Interviewer: What is the target, and where does the binder sit?

Designer: The target is coenzyme PQQ synthesis protein D, or PqqD. Our nanobody lies along one of its strands and reaches onto the neighbouring helices. Every structure and outcome here is predicted, with none measured experimentally.

Interviewer: The target sequence is: MENMSKSSRVVVAEDVVSCDLAGEAAILDLKEGIYYGLNPVGARIWNLLQEPTTVDEILKVLLEEYDVELEECRRDVCDLIKELSDNGLILVS

The starting nanobody, numbered sequentially rather than by an antibody scheme, is: QLQLVESGGGLVQAGGSMRLSCAASRNVPVKYWGWHRQAPGKQRELVAKIRKLITEYADSVKGRFTISRDNTKNTVYLQMNSLKVEDTAVYYCAAVLRETGEEYWGQGTQVTVSS

Take R to S at position 51 in the binder's CDR2, where arginine forms a salt bridge with target E83. Would that hurt its grip?

Designer: No, predicted binding holds steady. Serine hydrogen-bonds to E83, suggesting the charge is dispensable. The starting design remains the current lead.

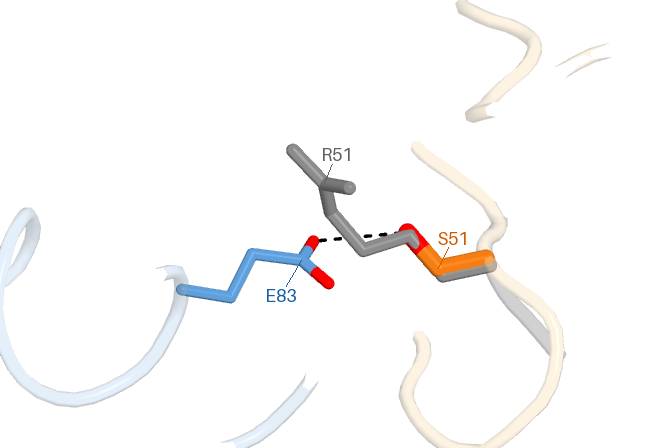
R to S at position 51 beside target E83, with the old side chain gray, the new one orange and target residues blue. In every panel, a dashed line is a polar contact in that particular model; a bond that most other predictions lack is treated as absent in the text.

Interviewer: Binder I54 rests against target Y36, L38 and L80. How does I to H at position 54 stack up?

Designer: Far behind in predicted binding, with no reliable placement on the target. Polar histidine probably suits this hydrophobic patch poorly.

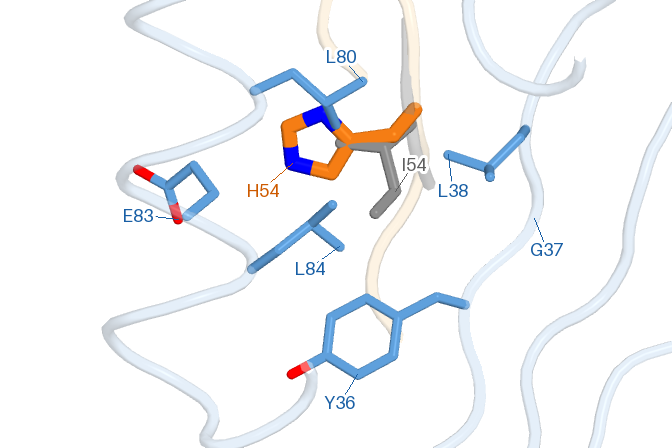
I to H at position 54, near target Y36, L38 and L80.

Interviewer: Is I to M at position 54, in that same patch, likely to be harmful?

Designer: No, it is predicted to be neutral. Flexible, nonpolar methionine keeps those contacts and also reaches target E83. The current lead keeps isoleucine.

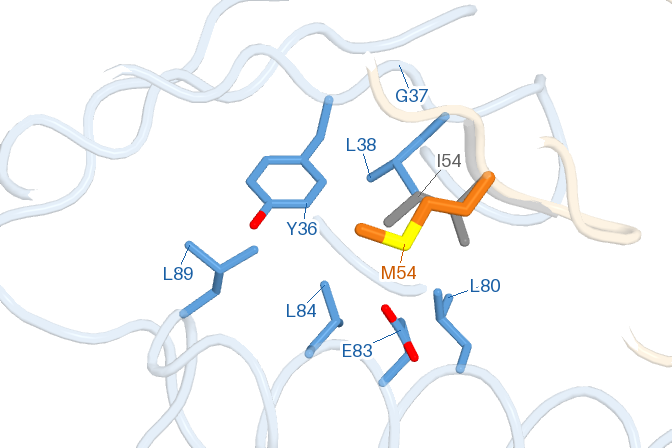
I to M at position 54, near target Y36, L38, L80 and E83.

Interviewer: Binder T55 pairs backbone to backbone with target G37. Would T to I at position 55 leave binding unaffected?

Designer: No, computed binding drops. The backbone hydrogen bond survives, so the contacts don't explain the loss.

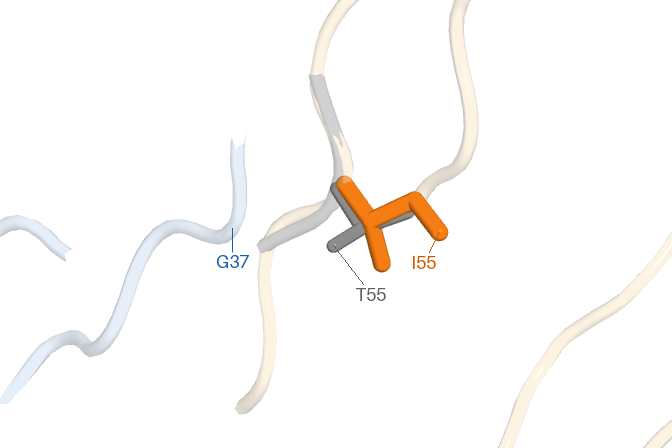
T to I at position 55, beside target G37.

Interviewer: Now combine R to K at position 51, L to A at position 53 and I to F at position 54. On the target, the arginine meets E83, the isoleucine meets the hydrophobic patch, and the leucine touches V41, G42, D76 and L80. Is binding gained or reduced?

Designer: Greatly reduced in the prediction, and no dependable pose emerges. Alanine may leave a gap while phenylalanine crowds its neighbours, but no single edit can be blamed.

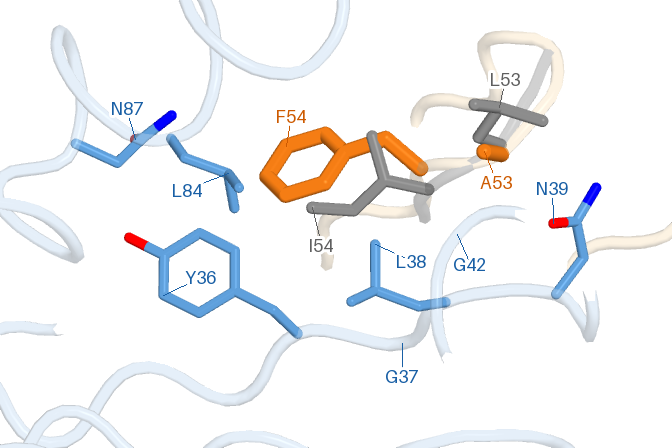
I to F at position 54 and L to A at position 53, near target Y36, L38 and G42.

Interviewer: Another candidate has K to L at position 31 in CDR1, I to M at position 54 and E to Q at position 56. The lysine grazes target D79, the isoleucine occupies the patch, and the glutamate lies against target I34 and Y36, near E83. Would this weaken the hold?

Designer: No, predicted binding improves, and all three edits enter the current lead. Leucine settles against D79, methionine adds contact with E83, and glutamine keeps Y36. Removing a negative charge near E83 plausibly helps. Methionine alone is neutral, and the other edits' contributions can't be separated.

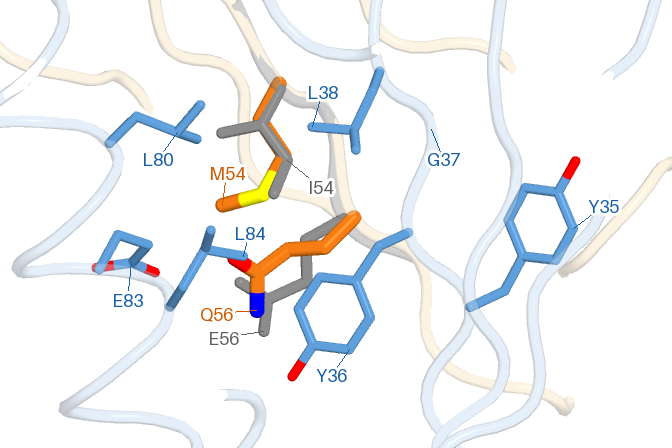
I to M at position 54 and E to Q at position 56, near target Y36, L38 and E83.

Interviewer: Consider R to H at position 51, L to K at position 53 and Q to V at position 56. The old residues meet target E83, the surface around V41 and L80, and Y36, respectively. How does this candidate compare?

Designer: It is predicted to trail the current lead. Histidine hydrogen-bonds to E83 and valine retains Y36. Lysine bridges to target D76 but leaves L80, and binder K52 loses its backbone hydrogen bond to target N39. Lost hydrophobic contact may matter, though the edits come together.

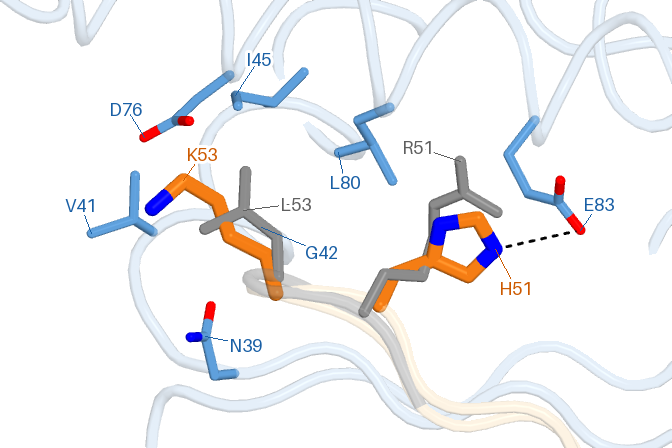
L to K at position 53 and R to H at position 51, near target D76, L80 and E83.

Interviewer: Is L to R at position 53 alone likely to do harm, replacing the leucine against target V41 and L80?

Designer: Yes, a large loss is predicted. Arginine also forms a salt bridge with target D76 and gives up L80. The charge pair apparently cannot replace leucine's nonpolar fit.

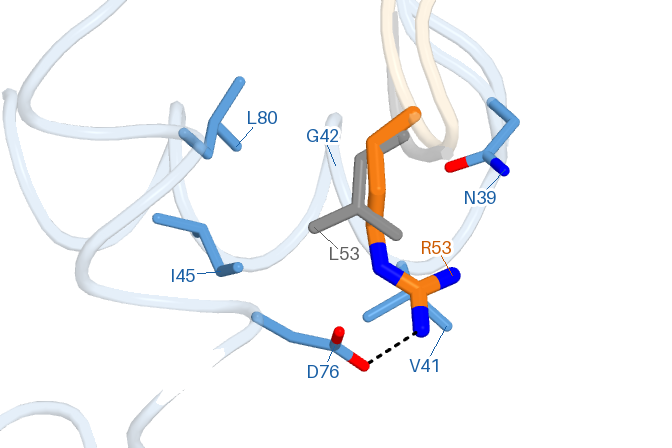
L to R at position 53, near target V41, D76 and L80.

Interviewer: Would L to V at position 53, among those same neighbours, leave binding as it is?

Designer: No, modelled binding falls. Valine keeps target V41, G42 and L80 but no longer reaches D76. Although binder E99 gains a salt bridge with target R75, the shorter side chain probably fills this space less well.

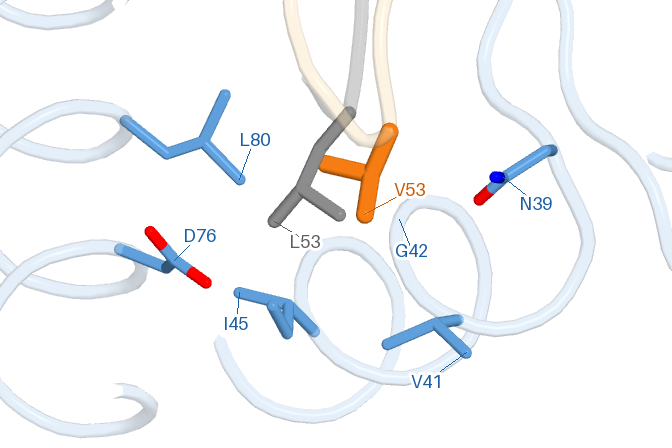
L to V at position 53, near target V41, G42, D76 and L80.

Interviewer: Binder L31 leans on target D79. Does L to Y at position 31 raise or lower binding?

Designer: It lowers predicted binding. Tyrosine only brushes target D79 and K82, so its larger, rigid ring may sit less snugly.

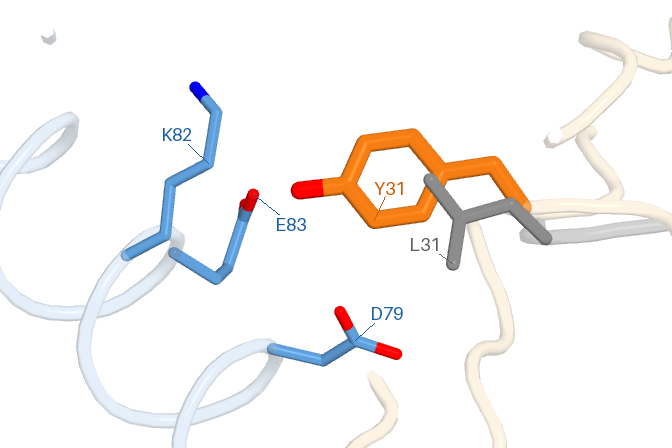
L to Y at position 31, near target D79 and K82.

Interviewer: Binder Q56 touches target Y36. Would Q to F at position 56 hurt the grip?

Designer: Yes, predicted binding weakens sharply. The ring contacts target I34 and Y36, and nearby binder residues gain contacts too. However, binder D59 loses its backbone pairing with target G33, and binder R98 stops resting on target R75. Accommodating the ring may disturb the wider interface.

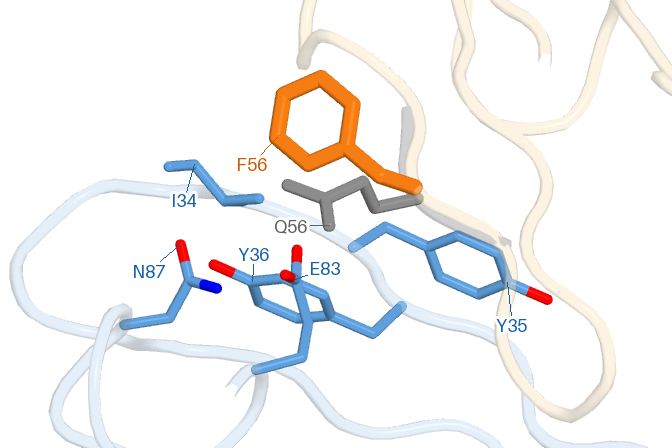
Q to F at position 56, near target I34 and Y36.

Interviewer: Binder R51 still bridges to target E83. Where does R to Q at position 51 stand?

Designer: Ahead on predicted binding, so it joins the current lead. Glutamine stays against E83 without the salt bridge, and binder Q56 gains a hydrogen bond to E83. The smaller residue may make room for that bond. Serine gives no gain, so simply removing arginine seems insufficient.

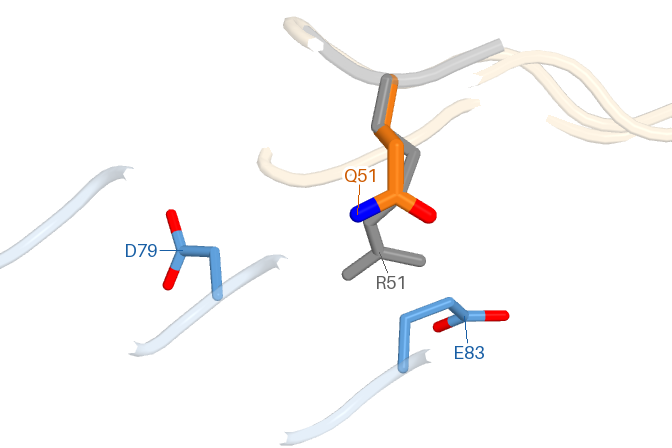
R to Q at position 51, near target D79 and E83.

Interviewer: Binder Y32, in CDR1, has no lasting target contact. Is Y to S at position 32 likely to be harmful?

Designer: No, it is predicted to help, and it is carried into the current lead. Serine makes no consistent contact either, so the interface contacts leave this gain unexplained.

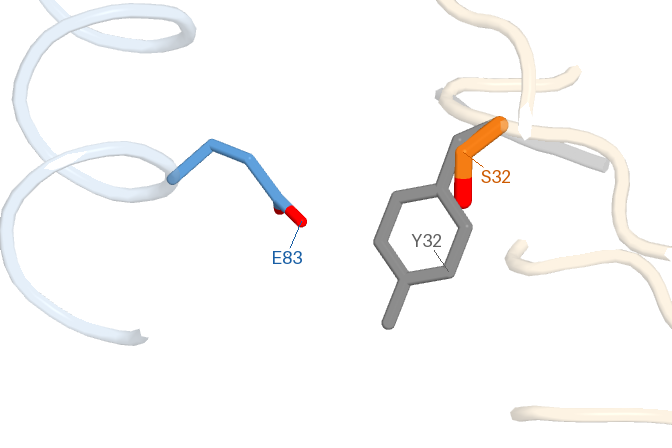
Y to S at position 32, shown with target E83.

Interviewer: Binder G101, in CDR3, also lacks a stable target contact. Would G to L at position 101 leave binding unaffected?

Designer: Yes, essentially, according to the prediction. Leucine finds no steady partner, although binder R98 adds a salt bridge with target D76. The current lead keeps glycine.

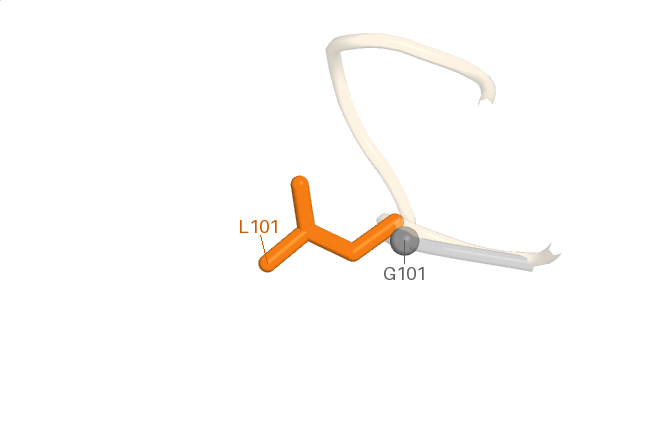
G to L at position 101, with no target residue close enough to draw.

Interviewer: Take M to I at position 54, Q to N at position 56 and R to E at position 98. On the target, the methionine covers the hydrophobic patch, now including L84, and the glutamine meets Y36 and E83. The CDR3 arginine bridges to D79 while lying against positively charged R75. Is binding gained or reduced?

Designer: Predicted binding is much reduced. Isoleucine loses L84, asparagine keeps both partners, and binder Q51 gains a hydrogen bond to E83. Glutamate pairs with R75 but brings negative charge beside D79. That may be costly on this acidic helix, though the edit isn't isolated.

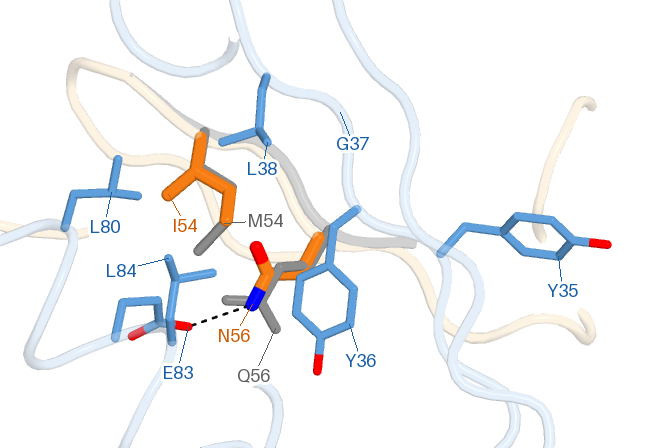
M to I at position 54 and Q to N at position 56, near target Y36, E83 and L84.

Interviewer: Return to binder T55 and its backbone bond with target G37. Would T to A at position 55 loosen the hold?

Designer: Yes, binding is expected to weaken. As with isoleucine, the bond persists and the contacts offer no explanation.

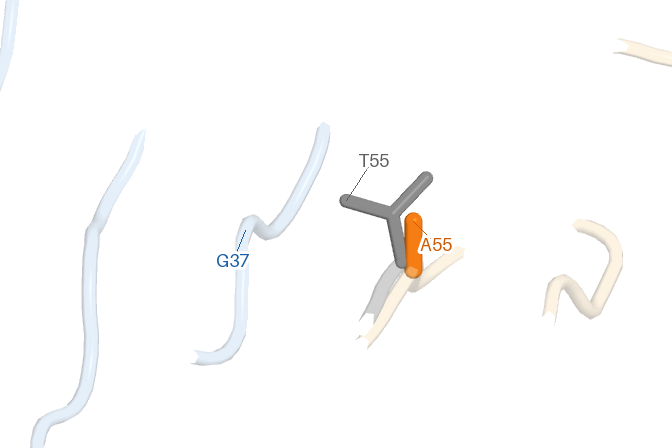
T to A at position 55, beside target G37.

Interviewer: How does T to H at position 55, opposite that same G37, measure up?

Designer: Roughly level in the prediction, so threonine stays. Histidine keeps the backbone bond and also lies against G37. This position may prefer a polar side chain, since both nonpolar replacements fare worse.

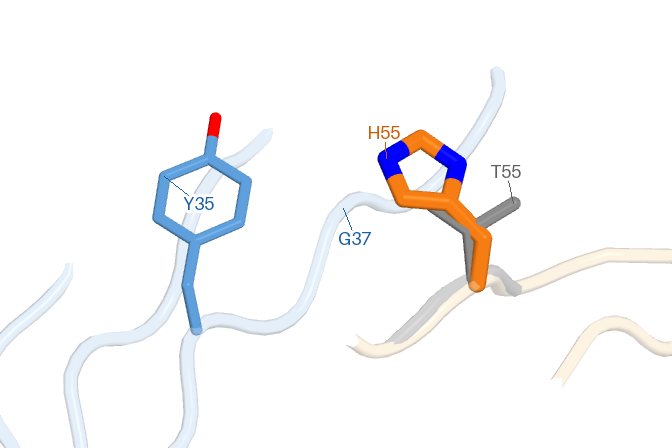
T to H at position 55, near target Y35 and G37.

Interviewer: Which candidate ranks best overall?

Designer: The one combining K to L at position 31, Y to S at position 32, R to Q at position 51, I to M at position 54 and E to Q at position 56. Its predicted binding is far better than the start's, and its interface is modelled with confidence.

Its sequence is: QLQLVESGGGLVQAGGSMRLSCAASRNVPVLSWGWHRQAPGKQRELVAKIQKLMTQYADSVKGRFTISRDNTKNTVYLQMNSLKVEDTAVYYCAAVLRETGEEYWGQGTQVTVSS

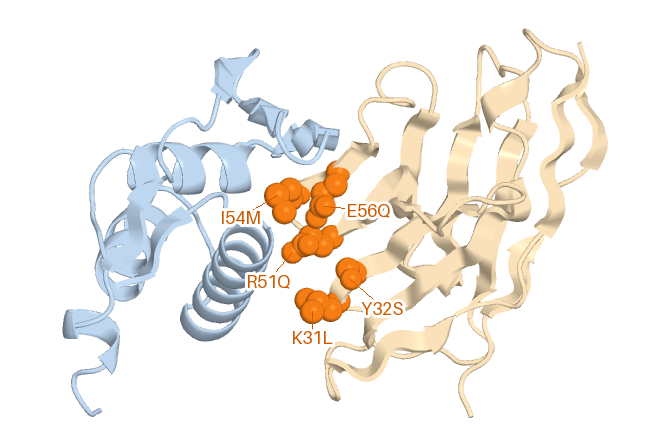
The whole complex, with the target pale blue, the binder pale orange and side chains that differ from the start as orange spheres.

Interviewer: What does this target want from a binder?

Designer: The predictions favor an interface built around CDR2, with binder positions 53, 55, 57 and 59 pairing backbone to backbone with target N39, G37, Y35 and G33. They favor leucine at 53, and methionine or isoleucine at 54, against the hydrophobic surface around target L80. Threonine or histidine suits 55.

Along the acidic helix, they favor neutral glutamines at binder positions 51 and 56 and leucine at 31, with serine next door at 32. The best candidate also retains salt bridges from binder K49 to target E83, binder K52 to target E72 and D76, and binder R98 to target D79.

In the binder, they argue against charged or shorter residues at 53, histidine at 54, alanine or isoleucine at 55, tyrosine at 31 and phenylalanine at 56. More tentatively, they discourage placing negative charge beside target D79 or E83.